# Side-chain changes in a minibinder against a bacterial four-helix bundle

The binder covered a surface formed by the target's N-terminal segment and a helix much later in its chain, where hydrophobic side chains lay among basic ones. The target was a bacterial four-helix bundle protein, and the binder had 66 residues.

Target sequence: MQDVHKLAVYAQARELAIAVYELTADFPPSERFGLTEQMRRAAVSIGSNIAEGCGRQGSRALSPFLHYALGSANELTFQLELASSLGHCANTEIDIVRARLERTRRMLIRLAEAIARSAKGVRSPSPPTSHPPPSTRGNSPAPALGSHAAAGSTPSP

Starting binder: MSEADRVIEAHADELTPDQREIAYRAVEIAERRGISVDPEDVVDGAMLYLQPDDDTFEDVIELAVR

Computed backbone of the complex, before any changes:
């Protein structure tokens, strides 16, 4: 998966982030460095993690970043409920954003599950050491990064 | 009409026209190469992409290989 712009979930994550920016534009100024900033960061992180995963070799390298994106989606879910409880915007506006968020979550889960099934079912038998290696057939993805420090925590602009 | 085609048609209303093309093209390419794919996984894979192209067909096949 080399081009993130081909993924439907990336387009959905972009539209979700736009919707969150529009929603939070009407929040009280007292939230500018509070819930507004946090919700915008969570929304942007969904798309950023998808893009980070696609920049790596192999479809299996994408899986950890999809889980990071799901984490950001769960964070945004809580933040939407909090914004609703605080009365920061009309319920109809929140419901539109919530529906986009749920669609994005569902697509993230579907992509993660598809990669997981592919990893279990795709593997060619490893050739014995006497088997001449072909140039391409072993699609072993690079291991996902195990550290959250590389997974977009405070990337420098 | 193949069994894969019947599975794709059963889900056609869940797919955009471009996604239907991705699913049919991925199945056609896999069959020509002798690659066994799960048609339900082809449909699921096609839902993940916006537009048909050669790289997308390859990705969907990779996701659907049995």
């Amino acid at each position: 998966m080399q081009d993130v712009h081909k993924l439907a979930v990336y387009a959905q994550a972009r539209e979700l982030a736009i919707a969150v920016y529009e929603l939070t534009a009407d929040f009280p100024p007292s939230e500018r460095f509070g819930l507004t900033e946090q919700m915008r960061r969570a929304a942007v992180s969904i798309g950023s993690n998808i893009a980070e995963g696609c920049g790596r070799q192999g479809s299996r390298a994408l899986s950890p970043f999809l889980h990071y994106a799901l984490g950001s989606a769960n964070e945004l879910t809580f933040q939407l409920e909090l914004a609703s409880s605080l009365g920061h915007c009309a319920n109809t506006e929140i419901d539109i954003v919530r529906a986009r968020l749920e669609r994005t979550r569902r697509m993230l889960i579907r992509l993660a599950e598809a990669i997981a099934r592919s990893a279990k079912g795709v593997r060619s038998p490893s050739p014995p050491t006497s088997h001449p290696p072909p140039s391409t057939r072993g699609n072993s993805p690079a291991p996902a990064l195990g550290s959250h420090a590389a997974a977009g925590s405070t990337p420098s602009p | 009409m193949s069994e894969a085609d019947r599975v794709i048609e059963a889900h056609a209303d869940e797919l955009t026209p471009d996604q239907r093309e991705i699913a049919y093209r991925a199945v056609e390419i896999a069959e020509r190469r002798g690659i066994s794919v799960d048609p339900e996984d082809v449909v699921d894979g096609a839902m993940l992409y916006l537009q048909p192209d050669d790289d997308t067909f390859e990705d969907v096949i990779e996701l659907a290989v049995r």

All structures and effects on binding described here were computed rather than measured. Each mutant was made from, and compared with, the running best, initially the starting binder. All changes were in the binder.

## The polar rim and the loop

The first mutant combined p.Asp44Glu, p.Asp55Glu and p.Glu62Lys. Asp44 had formed salt bridges with target Arg110 and Arg117, Asp55 had paired with target Lys6, and Glu62 had hydrogen-bonded to target Ser59. Predicted affinity held steady, and the changes were dropped. Glu55 kept its salt bridge, Glu44 only grazed the arginines, and Lys62 made a backbone hydrogen bond with target Ser118.

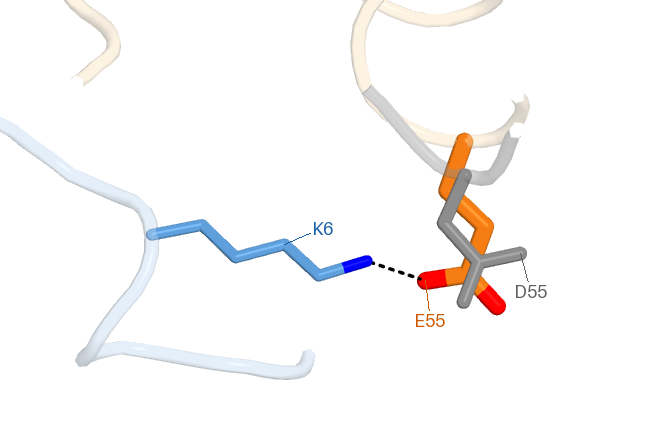
Position 55 with p.Asp55Glu near target Lys6, with the old side chain gray, the new one orange and target residues blue. The close-ups each come from a single predicted structure, whose polar contacts are dashed; the description keeps to bonds found in a majority of the models.

Next came p.Tyr49Trp, p.Leu50Tyr and p.Glu62Ser. In the binder's loop, Tyr49 had rested on target Lys6 and Leu7, while Leu50 lay along Lys6 to Ala8 and hydrogen-bonded to Lys6, backbone to backbone. This mutant was a poorer predicted binder and was discarded. It had no reliable pose; the larger rings may have crowded the loop, although loss of Glu62 could also have contributed.

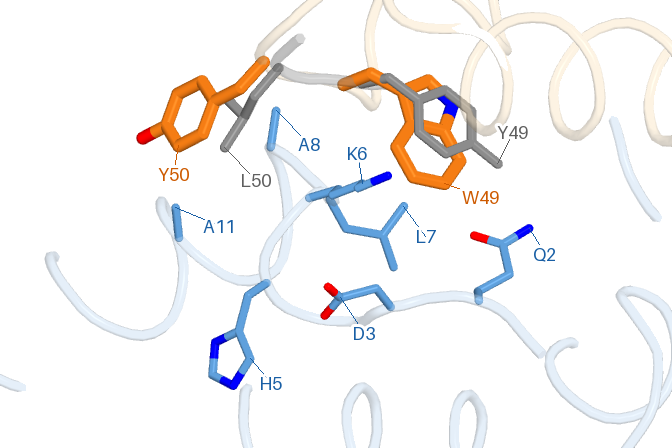
The changes p.Leu50Tyr and p.Tyr49Trp near target Lys6, Leu7 and Ala8.

The change p.Asp41His replaced a helix 3 residue that lay against target Arg117 and formed a salt bridge with it. It was predicted to boost binding and entered the running best. His41 hydrogen-bonded to Arg117 and stayed against it, suggesting that a flat polar ring suited this arginine better than a short acid.

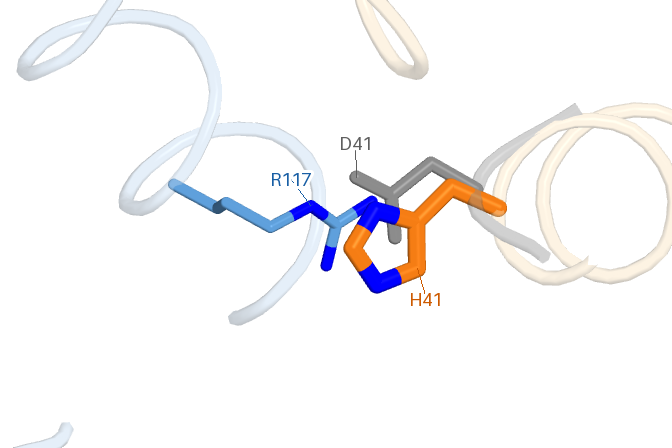
The change p.Asp41His beside target Arg117.

One turn along, p.Asp44Tyr replaced the salt-bridge partner of target Arg110. Predicted affinity fell, so Asp44 stayed. No dependable pose emerged, plausibly because tyrosine removed the complementary charge and added bulk.

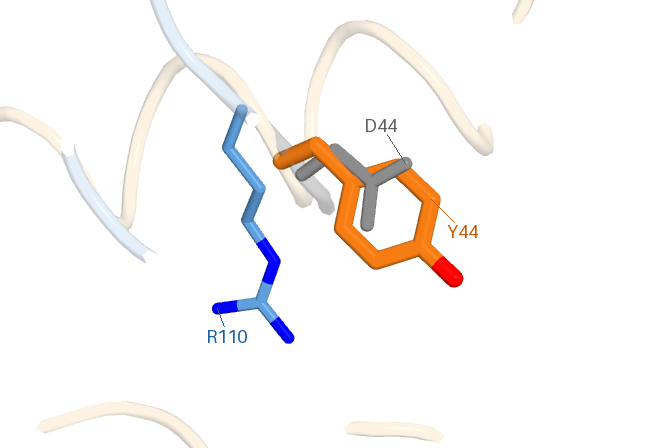
The change p.Asp44Tyr beside target Arg110.

## Helix 4 and the adjoining loop

Another mutant joined p.Leu50Arg, p.Glu62Asn and p.Leu63Met. Leu50 had lined target Lys6 to Ala8, Glu62 now made a backbone hydrogen bond with target Ser118, and Leu63 touched target Met1, Ala114 and Ile115. Predicted binding was essentially unchanged, and the mutant was set aside. In a shifted pose, Arg50 preserved the leucine's contacts and reached target Ala11, perhaps because its flexible stem could stand in for leucine. Asn62 scarcely met Ser118, while Met63 touched Ala114 and made a backbone hydrogen bond with target Arg117.

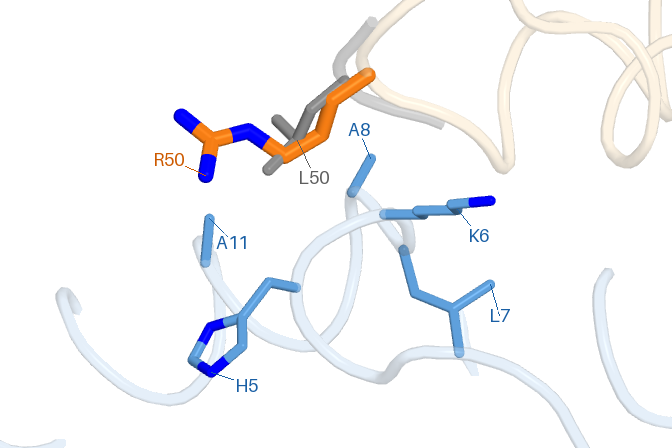
The change p.Leu50Arg near target Lys6, Leu7, Ala8 and Ala11.

With p.Asp55Asn, an acid paired with target Lys6 became a neutral amide. Predicted affinity stayed level, and Asp55 was retained. Asn55 made no lasting target contact, suggesting that this salt bridge was dispensable.

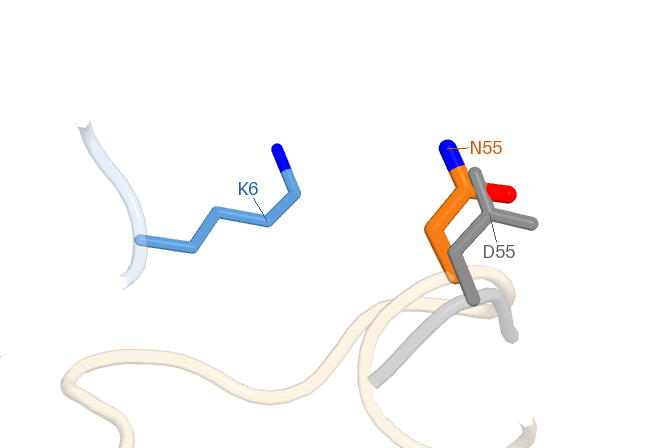
The change p.Asp55Asn near target Lys6.

In helix 4, p.Leu63Pro replaced the side chain touching target Met1, Ala114 and Ile115. The result was a better predicted binder and became the running best. Pro63 kept the Ala114 contact and made a backbone hydrogen bond with target Arg117, while Glu62 lost its bond to target Ser118. These contacts did not readily explain the gain.

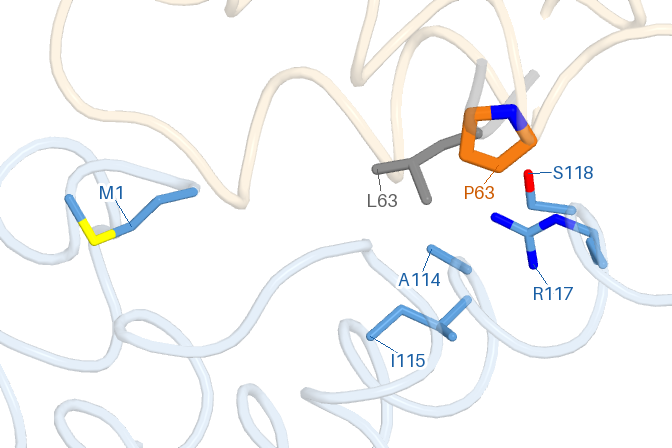
The change p.Leu63Pro near target Ala114, Ile115 and Arg117.

## Helix 3 and the N-terminal segment

The change p.Leu48Tyr altered a residue that nestled against target Met107, Arg110 and Leu111 and shared a main-chain hydrogen bond with target Ala8. It was predicted to diminish binding sharply and was rejected. The pose was uncertain; the ring or its hydroxyl may have fitted this largely hydrophobic patch poorly in the Pro63 design.

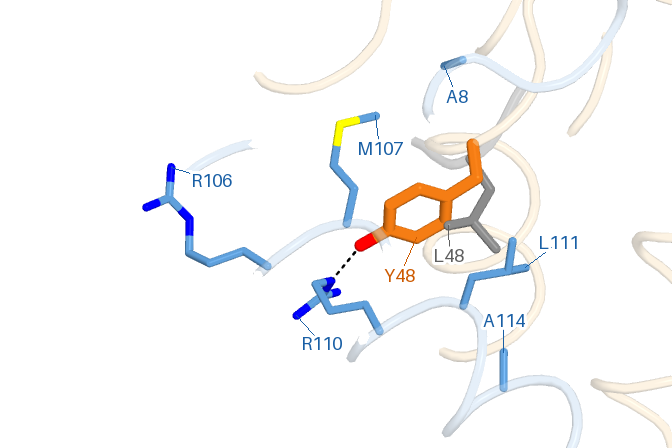
The change p.Leu48Tyr near target Ala8, Met107, Arg110 and Leu111.

The changes p.Asp44Glu, p.Met47Gln and p.Val65Arg were made together. Asp44 had paired with target Arg110, Met47 had leaned on it, and Val65 had no persistent target contact. Predicted affinity fell steeply, and none was kept. The mutant lacked a reliable pose, and no single change could be blamed.

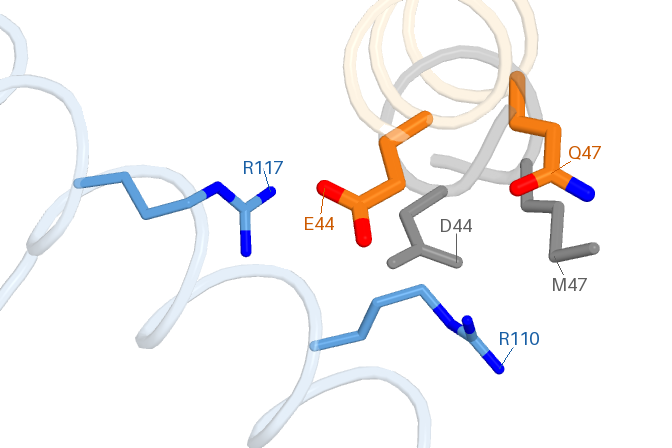
The changes p.Met47Gln and p.Asp44Glu near target Arg110 and Arg117, with the mutant laid onto the earlier design's pose.

The pair p.Tyr49Trp and p.Leu50Tyr, at the loop positions lining target Lys6 to Ala8, was then combined with p.Pro63Thr, which replaced the proline against target Ala114. This was a much poorer predicted binder and went no further. Again no pose was dependable, which implicated the shared aromatic pair without isolating it.

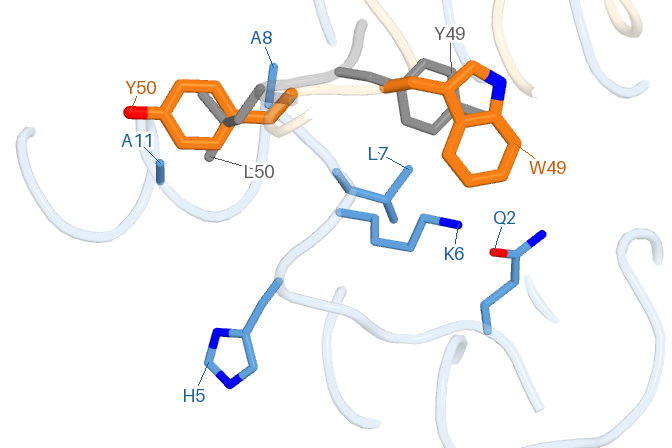
The changes p.Leu50Tyr and p.Tyr49Trp beside target Lys6, Leu7 and Ala8.

On its own, p.Asp55Glu lengthened an acid that by now only brushed target Lys6. It left predicted binding about the same and was not adopted. Glu55 restored the salt bridge in a shifted pose, further evidence that this pairing mattered little.

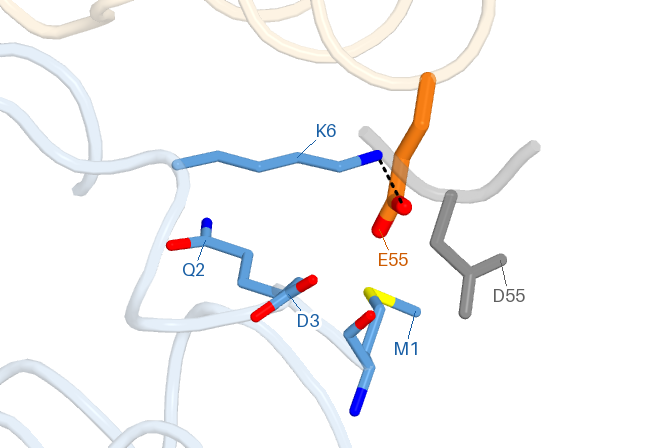
The change p.Asp55Glu near target Met1 and Lys6.

With p.Leu48Phe, a ring lacking a hydroxyl replaced the leucine against target Met107, Arg110 and Leu111. Predicted affinity fell markedly, so Leu48 remained. No trustworthy pose was found, and ring bulk now seemed a likelier obstacle in this design than tyrosine's hydroxyl.

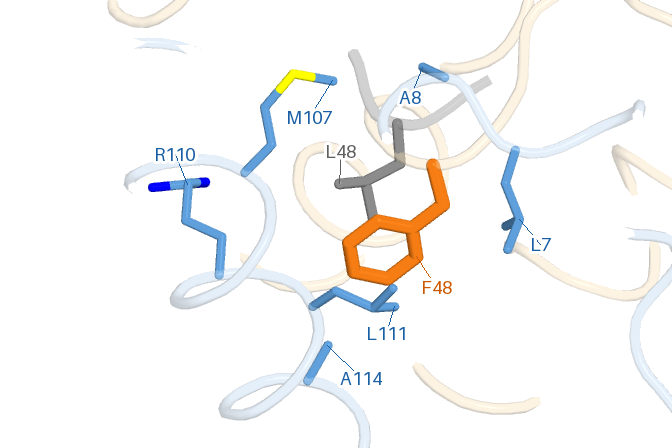
The change p.Leu48Phe near target Met107, Arg110, Leu111 and Ala114.

In the loop, p.Asp53Ala removed another salt-bridge partner of target Lys6. The change was predicted to diminish binding greatly and was discarded. Ala53 had no stable target contact, and the pose moved. Asp53, rather than Asp55, therefore appeared to be the lysine's main partner.

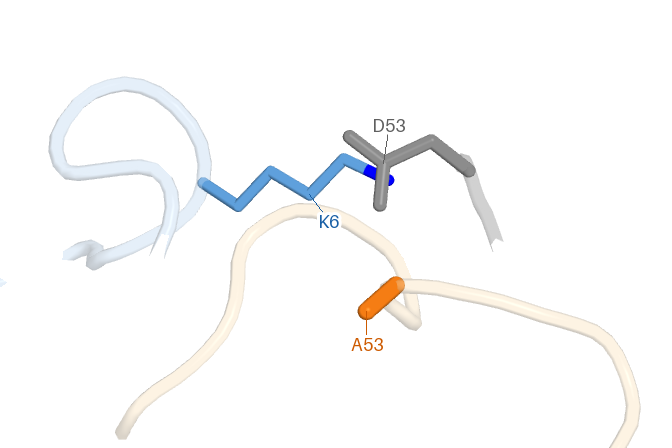
The change p.Asp53Ala near target Lys6.

## The hydrophobic patch and its borders

One mutant paired p.Leu48Phe with p.Pro63Leu. Leu48 had contacted target Ala8, Met107, Arg110 and Leu111, and Pro63 target Ala114 and Arg117. Predicted affinity rose, and both changes were carried forward. Phe48 kept the leucine's contacts and reached Ala114, while Leu63 touched Ala114 and target Ile115. Glu62 regained its bond to target Ser118, and Met47 left Arg110.

Leucine at 63 had earlier been less favorable than proline, and Phe48 had fared badly alongside proline. The positions thus appeared coupled, perhaps because Leu63 supported an arrangement with room for the ring.

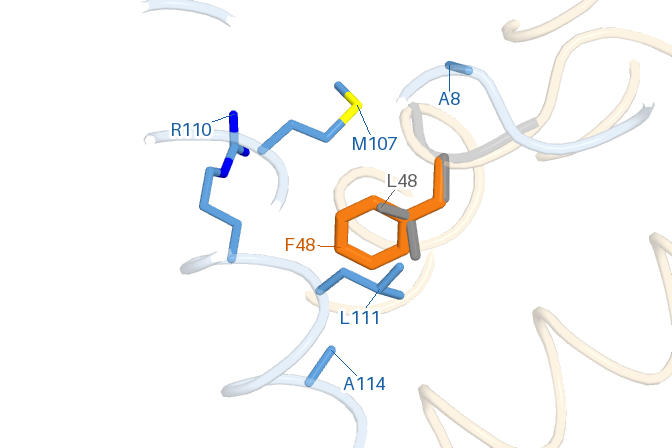
The change p.Leu48Phe near target Met107, Leu111 and Ala114, with the old binder laid onto the new pose.

The changes p.Asp44Glu, p.Tyr49Phe and p.Asp55Glu followed together. Asp44 had paired with target Arg110, Tyr49 had lain on target Lys6 and Leu7, and Asp55 had paired with Lys6. This better predicted binder became the running best. In a shifted pose, Glu44 bridged Arg110 and target Arg117, Phe49 added contact with target Met1, and Glu55 kept the Lys6 salt bridge. The longer acid at 44 and the less polar ring at 49 could each have helped, but neither was tested alone.

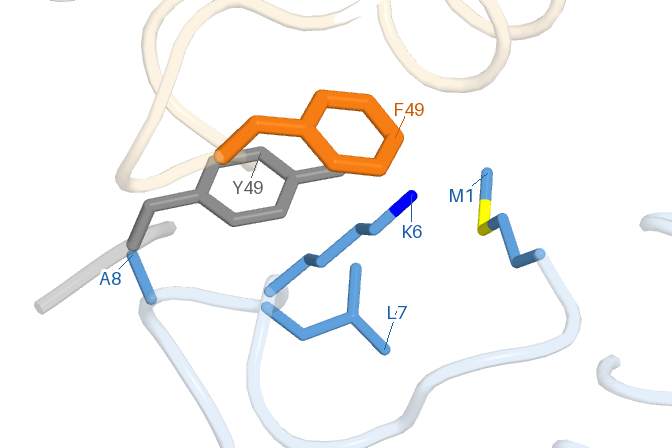
The change p.Tyr49Phe near target Met1, Lys6 and Leu7.

Near the binder's C-terminus, p.Val65Arg replaced a residue that just reached target Arg123. Predicted affinity hardly moved, and Val65 was kept. Arg65 found no steady partner, consistent with a peripheral position, although the pose shifted and Glu62 lost a hydrogen bond to target Ser59.

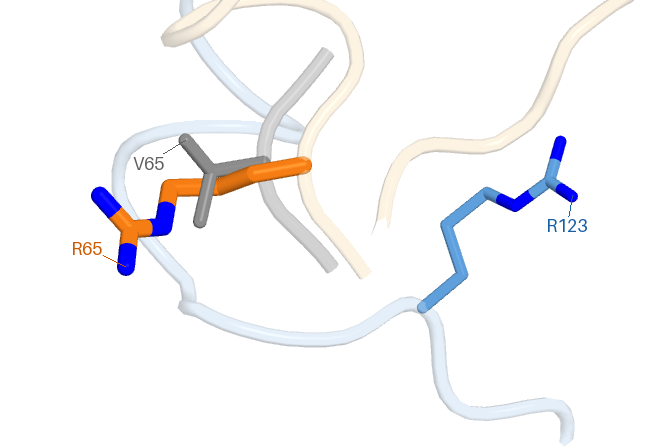
The change p.Val65Arg near target Arg123.

## What the target favors

The overall best design carried p.Asp41His, p.Asp44Glu, p.Leu48Phe, p.Tyr49Phe and p.Asp55Glu. It was a far better predicted binder than the start, with a confidently modelled interface.

Final binder: MSEADRVIEAHADELTPDQREIAYRAVEIAERRGISVDPEHVVEGAMFFLQPDDETFEDVIELAVR

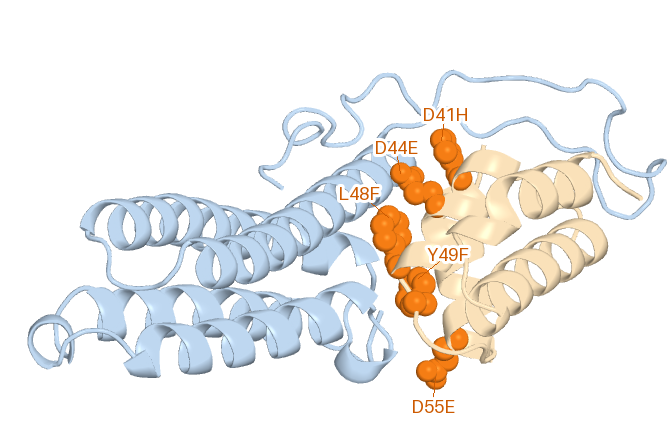
The whole final complex, with the target pale blue, the binder pale orange and side chains that differ from the start as orange spheres.

The predictions favored a hydrophobic center, with binder Phe48 on target Met107, Arg110, Leu111 and Ala114, and binder Leu63 on target Met1, Ala114 and Ile115. Binder Phe49 and Leu50 covered the N-terminal segment, while the backbones of binder residues 48 and 50 hydrogen-bonded to target Ala8 and Lys6.

Around this center, the predictions favored an acid at binder position 53 for target Lys6, an acid at 44 for target Arg110 and Arg117, and histidine at 41 against Arg117. Positions 55 and 65 tolerated the single changes tried. They disfavored removing the Asp53 side chain, placing tyrosine at 44, and combining an aromatic residue at 48 with Pro63; less certainly, they also argued against Trp49 together with Tyr50.